A tryptophan in a loop, a few residues ahead of a helix bearing two adjacent phenylalanines, marks this site on a JAB domain-containing protein from Brevibacillus. The binder was a 73-residue minibinder. All structures and binding effects here were computed, and only experiments could confirm them.

Target sequence: MFPDLLGEPFGFKHTKTCLDRKVAKRLLAEAKETFPLEYSALLVGHKASITGHIPMPSAHHTTDAFRWDGSAFFQALQIIRQRELQWLGVLHSHPTAPPVPSAADHRGWHYPQLGYWILGLAGDDPELRLYQWEGGSFLERTFQLYDSPLL

Starting binder: SIQMTIYLQLAPLLTEEEKKRAKAIAENSKSLKSFAEKMLDELSKIDFSSREERGVLGKEGILDILEKMKEFN

A model of the two together, with the target as the first chain:
Amino acid sequence: MFPDLLGEPFGFKHTKTCLDRKVAKRLLAEAKETFPLEYSALLVGHKASITGHIPMPSAHHTTDAFRWDGSAFFQALQIIRQRELQWLGVLHSHPTAPPVPSAADHRGWHYPQLGYWILGLAGDDPELRLYQWEGGSFLERTFQLYDSPLL
Amino acid sequence: SIQMTIYLQLAPLLTEEEKKRAKAIAENSKSLKSFAEKMLDELSKIDFSSREERGVLGKEGILDILEKMKEFN
């Protein structure tokens, strides 16, 4: 039996959301390479543990919003299913804004099931935050970084 | 399912009546091709010209996905 494609990382009462440190490093590097443009990626794994990511290229050129390429998104869903993983969230970067949900984020994301991760690049050090859409707004959630063995 | 995931990305662009029909298509279609054909037919009946763009894919992104799904079983 294959797991459901759409995950529920917040659905595990006594388990914190975990992000593999190797994945976090790759997300940061890729976001910096995309600067000053917004970087986006799907975050994947099992249950509450993010073990990988799939970069999501932009489909349009407006300066204050991001939009995914539809073919790339469909391809990503097929990869997630093929690898028997779950879609657990999305990460996108704020190249010059704080890592706090913007008006555009509020218009684009209403899915309480998945994690909404924002990587801020504006400060002296990068800052990563996790949000959950709940009751009409984003609520900040805690997470842990962990080191995957051997991999 | 992929079908339900695509429905969820489309839903912000739809009225409540349209969501009911689209959700049923996603729940009842056994293949990606059947889902895409039925969903494209449903969307052809809708005038999106006055609707605010929402979501990270938009109408054009969704249509692109559906056209590609027609190549699958």

At the start, the binder's Val56 and Leu57 lay against that tryptophan, the target's Trp68, while its first and fourth helices covered the target's Phe73, Phe74 and Leu77. Each step altered the baseline, the best design up to then. Swapped residues are always the binder's, and the partners they touch are the target's.

The first step combined T5V, L8E and G55T. In the first helix, Thr5 had touched Leu77 and Trp87, and Leu8 had made a backbone hydrogen bond to Tyr111; Gly55, in a loop, had made one to Arg67. The mutant was predicted to bind more avidly and became the baseline. In a shifted pose, Val5 met Leu6, Trp87 and Tyr111, Glu8 rested against Tyr111, and Thr55 kept its bond while reaching Gly108. The binder's Gln9 also bonded to the Gly108 backbone. Valine plausibly suited its greasy surroundings better than threonine, but no swap could be credited alone.

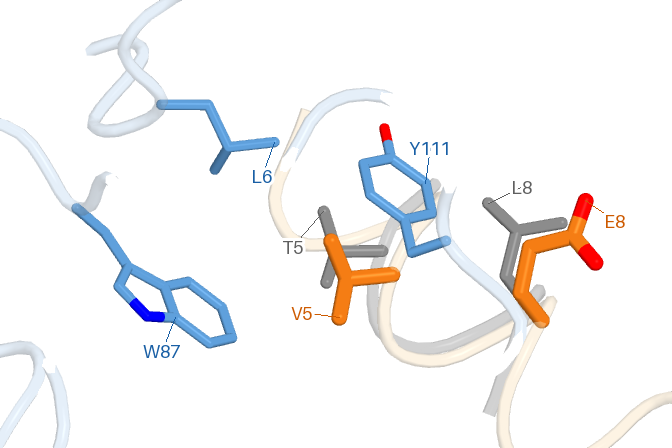
T5V and L8E near the target's Leu6, Trp87 and Tyr111, with the old binder laid onto the new pose, old side chains gray, new ones orange and target residues blue. Throughout, dashed lines are the polar contacts of just the one model drawn; the discussion ignores those that don't recur across predictions.

Next came R54Q, T55V and D64S. Arg54 had leaned on Arg107, Thr55 on Arg67 and Gly108, and Asp64, in the fourth helix, had hydrogen-bonded to Ser71 beside Gly70. Put simply, the trio made the modelled binder stick far less tightly. It could not be placed reliably, so the cause stayed uncertain, though polar groups had been changed in two regions at once.

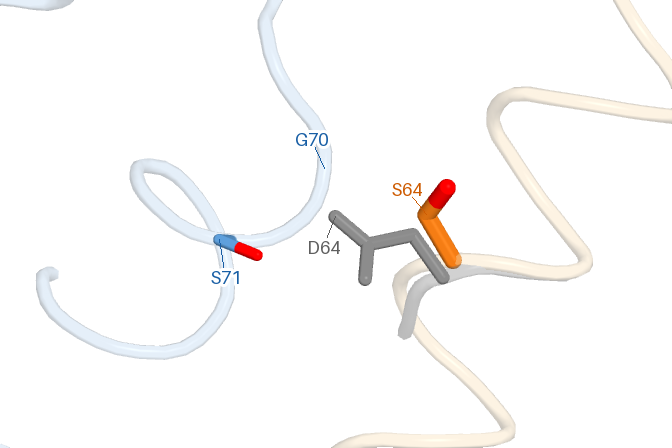
D64S near the target's Gly70 and Ser71, with the variant laid onto the earlier pose.

R54K and T55K then changed just the loop residues facing Arg107, Arg67 and Gly108. The predicted effect on affinity was severely detrimental, and no trustworthy pose emerged. A long, positive side chain at 55 may have fitted badly between the target's arginines.

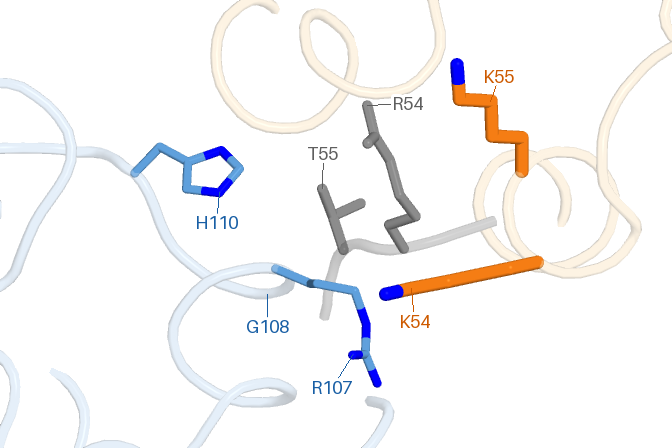
T55K and R54K near the target's Arg107, Gly108 and His110, with the variant laid onto the earlier pose.

L40M altered a third-helix residue that had no regular partner on the target. Taking it on led to a computed loss of binding. Met40 also stayed off the interface, yet the pose shifted, and the binder's Val5 and Glu8 left Tyr111. The swap perhaps acted indirectly, through the binder's own packing.

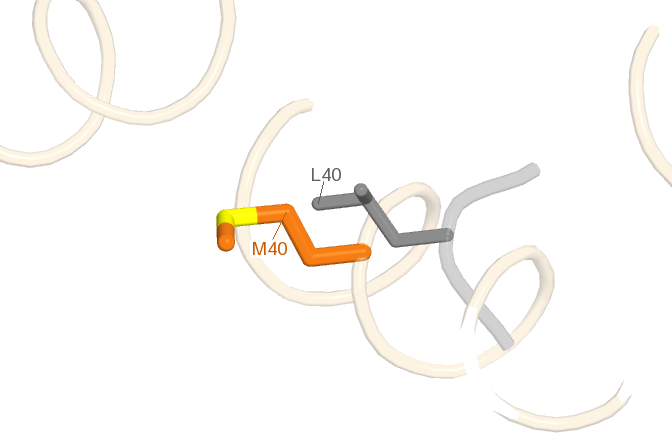
L40M, with no target residue close enough to be drawn.

T55I replaced the threonine that held Arg67 by a backbone bond and touched Gly108. This variant was expected to lose much of its affinity. Ile55 only grazed Arg67, Arg107 and Gly108, and the bond was gone, as was the one from the binder's Gln9 to Gly108. The larger, wholly nonpolar side chain probably kept the loop from seating.

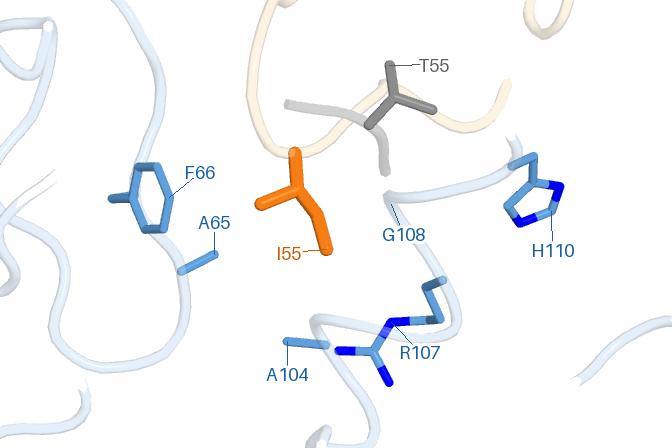
T55I among the target's Ala65, Phe66, Ala104, Arg107, Gly108 and His110.

K68E and F72D made the binder's C-terminal end more acidic. Lys68 had bonded to Ser71 and lain along Phe74, while Phe72 had touched Phe2, Phe74 and Gln78. The mutant was predicted to bind far less avidly than the baseline, and its placement was unresolved. A carboxylate at 72 would be a poor substitute for a ring against phenylalanines, although this pairing could not assign blame.

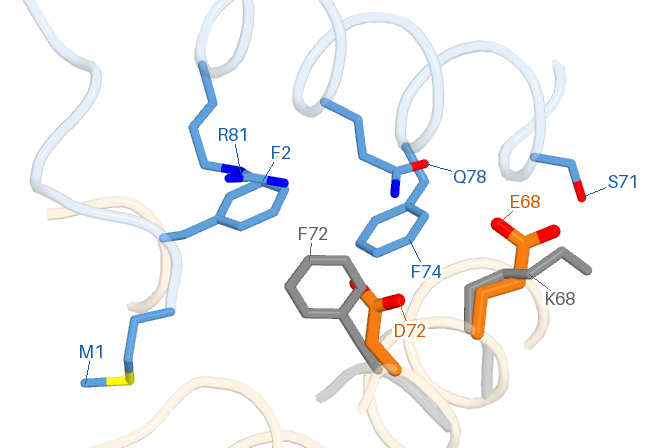
K68E and F72D near the target's Phe2, Ser71, Phe74 and Gln78, with the variant laid onto the earlier pose.

Q9G and T55N changed two residues that met Gly108, Gln9 by a hydrogen bond and Thr55 by contact alongside its Arg67 bond. In short, they made the binder stick much less tightly in the model. The pose moved, Gly9 merely brushed Trp109, Asn55 found no lasting partner, and the binder's Val56 lost its backbone bond to Gly108. Either swap might have loosened this edge of the site.

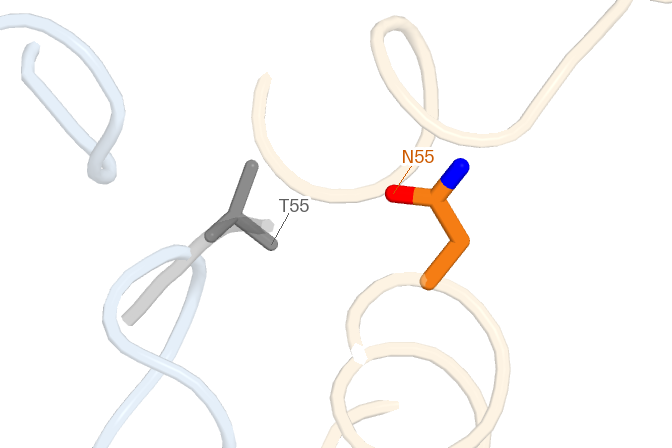
T55N, with the old binder laid onto the new pose and no target residue close enough to be drawn.

M69F changed a fourth-helix methionine that rested on Phe74. The computed effect on affinity was beneficial, and the swap entered the baseline. Phe69 reached both Phe74 and Leu77, and the binder's Ile65 gained contact with Phe74, though its Asp64 lost a hydrogen bond to Ser71. The broad ring likely covered this hydrophobic patch more fully.

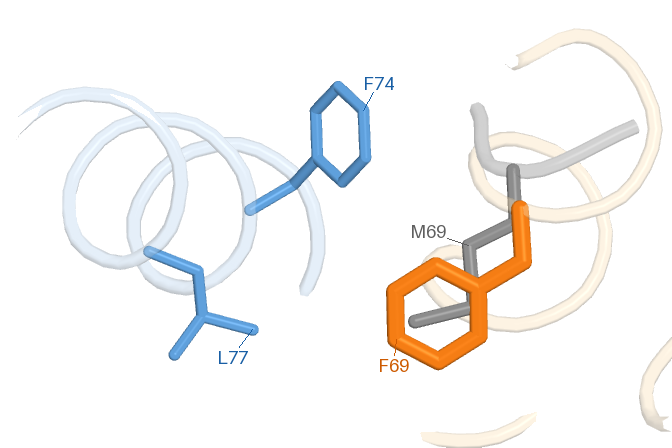
M69F beside the target's Phe74 and Leu77.

Q9F and F69E followed, replacing the glutamine bonded to Gly108 and the ring on Phe74 and Leu77. Were the binder to adopt both, the predicted result would be a heavy loss of binding. No dependable pose was found. Removing a hydrogen-bonding amide and putting charge on a greasy patch were both plausible causes.

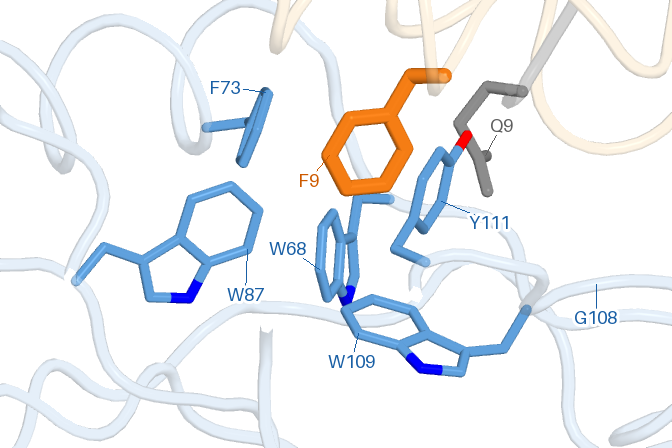
Q9F near the target's Trp68, Phe73, Trp87, Gly108, Trp109 and Tyr111.

K30Y and K68R altered a loop lysine that skimmed Met1 and the helical lysine lying on Ser71 and Phe74. The variant was expected to keep about the same affinity, and the baseline stood. Tyr30 made no consistent contact, while Arg68 touched the same partners as lysine, presumably with its similarly long stem.

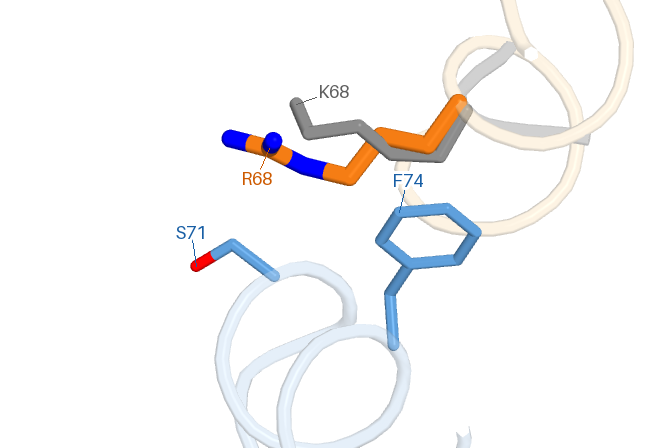
K68R beside the target's Ser71 and Phe74.

T55S removed just a methyl group from the residue between Arg67 and Gly108. The mutant was predicted to bind less avidly than the baseline. Ser55 kept the backbone bond to Arg67 but lost touch with Gly108. Together with the isoleucine result, this suggested a tight niche that threonine filled without crowding.

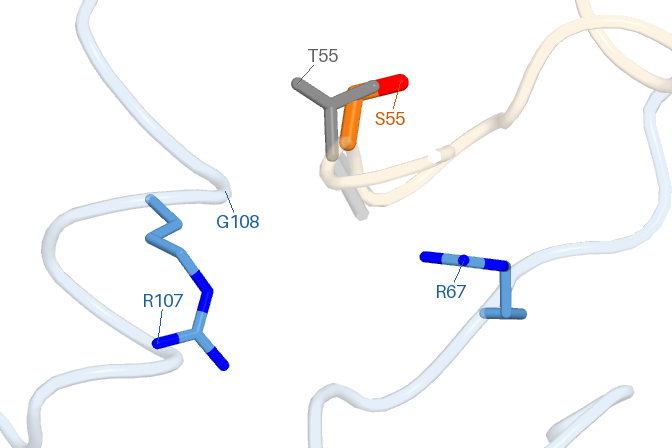
T55S near the target's Arg67, Arg107 and Gly108.

The next step joined E8V, Q9D and F69L. Glu8 had rested on Tyr111, Gln9 had bonded to Gly108, and Phe69 had spanned Phe74 and Leu77. Put simply, the modelled binder stuck less tightly. Val8 met His110 instead, Asp9 scarcely reached Trp109, and Leu69 kept only Phe74. The binder's Thr55 also lost its contact with Gly108, and Val56 its bond there. Shorter side chains seemed to fall short of their partners, though their shares could not be separated.

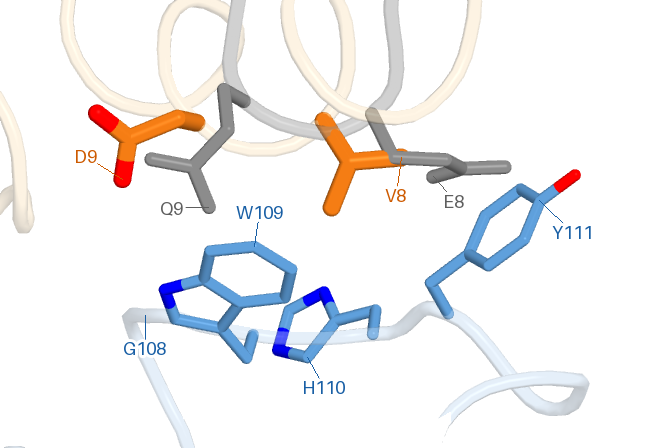
E8V and Q9D near the target's Gly108, Trp109, His110 and Tyr111.

I2M and Q9R both lay in the first helix, where Ile2 had nestled among Leu5, Leu6, Leu77 and Trp87 and Gln9 had bonded to Gly108. Their predicted effect on affinity was strongly detrimental. Without a credible pose, the reason remained a guess: arginine may have been too long for its place, or methionine too flexible.

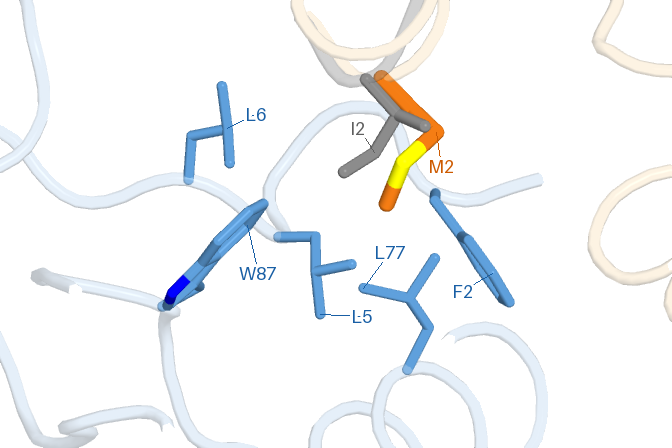
I2M near the target's Phe2, Leu5, Leu6, Leu77 and Trp87.

D64E and F72L came together. Asp64 had touched Gly70 and bonded to the Ser71 backbone, and Phe72 had lain on Phe2 and Phe74. Adopting them gave a computed improvement in binding, and both joined the baseline. Glu64 bonded to the backbones of Gly70 and Ser71 and to the serine side chain, while Leu72 kept the old partners. Glutamate's extra reach probably let it cap the start of the target's helix, where backbone NH groups welcome a carboxylate, but neither swap was tried alone.

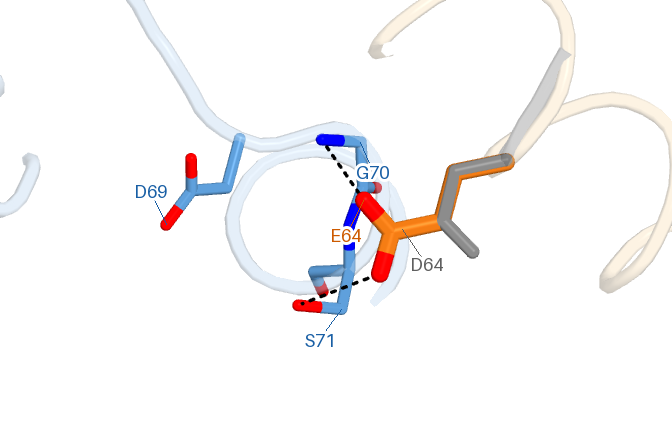
D64E beside the target's Asp69, Gly70 and Ser71.

K68E was then tried alone, reversing the charge of the residue on Ser71 and Phe74. The variant was expected to hold roughly its affinity and was not carried forward. Glu68 lost Ser71 but stayed on Phe74, so charge apparently mattered little here. That cast suspicion on F72D in the earlier pair, albeit on a different baseline.

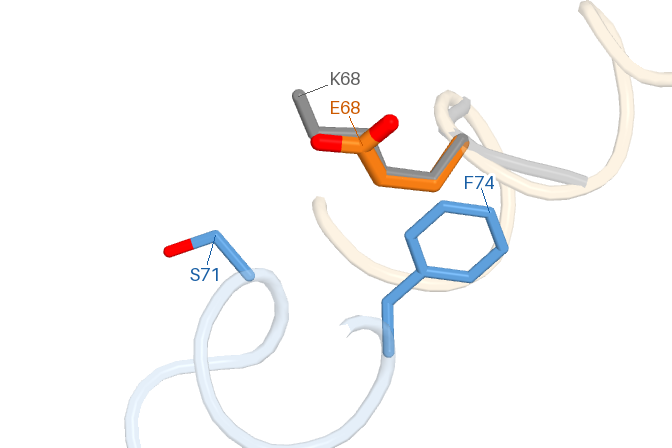
K68E beside the target's Ser71 and Phe74.

I2S put a small polar residue where isoleucine had touched Leu6, Leu77 and Trp87. The mutant was predicted to bind far less avidly. Ser2 only brushed Leu5 and Leu6, most likely leaving a hydrophobic hollow unfilled.

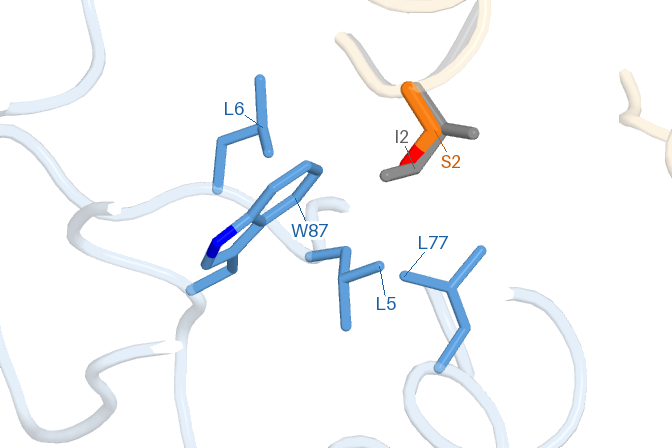
I2S near the target's Leu5, Leu6, Leu77 and Trp87.

L57A was paired with K68E. Leu57, in the loop, had sat against Trp68 and Phe73, and Lys68 against Ser71 and Phe74. In plain terms, the pair made the modelled binder stick far less tightly. It took a different pose, with Ala57 lacking any stable contact and Glu68 bonded to the Leu5 backbone, near the like-charged Asp4. Since K68E alone had changed little, losing leucine's bulk against the aromatic rings was the likely cause.

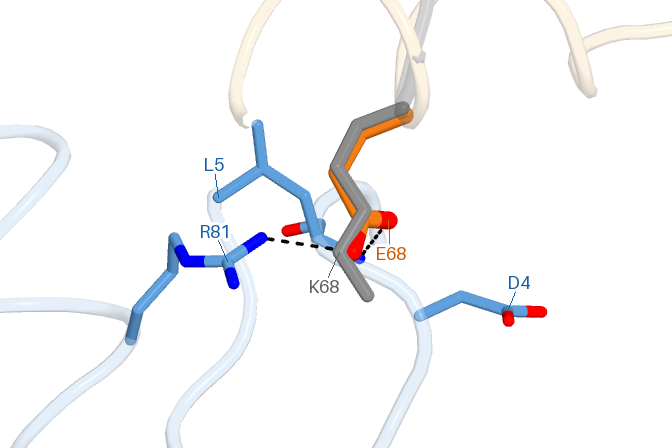
K68E near the target's Asp4, Leu5 and Arg81, with the old binder laid onto the new pose.

V5P, Q9E and R54L replaced the valine on Trp87 and Tyr111, the glutamine bonded to Gly108, and an arginine close to the like-charged Arg67. The predicted effect on affinity was sharply detrimental, and the binder found no convincing placement. Proline could have distorted the first helix, and glutamate cannot donate a hydrogen bond as glutamine does, but no cause was isolated.

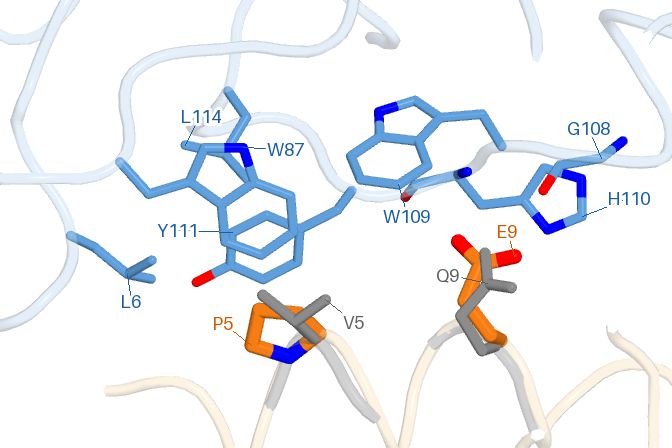
V5P and Q9E near the target's Trp87, Gly108 and Tyr111, with the variant laid onto the earlier pose.

The best design carried T5V, L8E, G55T, D64E, M69F and F72L. It was predicted to bind far better than the start, with a confidently modelled interface.

Final binder: SIQMVIYEQLAPLLTEEEKKRAKAIAENSKSLKSFAEKMLDELSKIDFSSREERTVLGKEGILEILEKFKELN

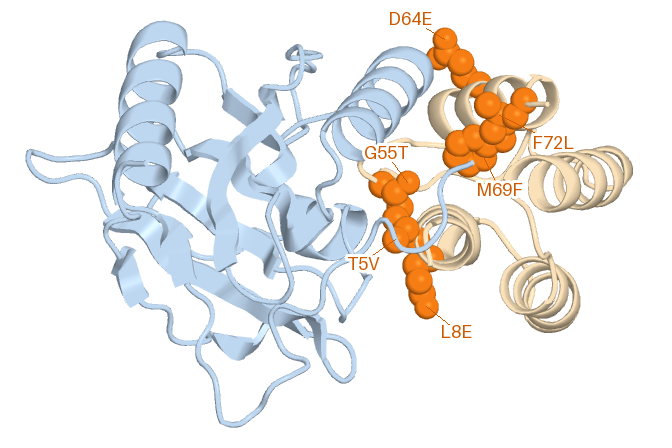
The whole final complex, with the target pale blue, the binder pale orange and the side chains that differ from the start as orange spheres.

The predictions favored hydrophobic cover across the site: the binder's Ile2 against the target's Leu6, Leu77 and Trp87, Val5 against Trp87 and Tyr111, Leu57 against Trp68 and Phe73, and Phe69 across Phe74 and Leu77, flanked by Ile65 and a nonpolar residue at 72. Designs with small residues at 2 or 57, or acids at 69 or 72, fared badly, although only I2S was tested alone.

Around that cover, the models favored closely fitted hydrogen bonds. Threonine at binder position 55 held the target's Arg67 and touched Gly108, outdoing both serine and isoleucine, while the unvaried Val56 paired its backbone with Trp68 and Gly108. Glutamate at 64 suited the target's Gly70 and Ser71. Gln9 looked worth keeping for its bond to Gly108, though it was only ever replaced alongside other swaps. Position 68 tolerated long side chains of either charge, whereas Leu40 was best left alone despite lying away from the interface.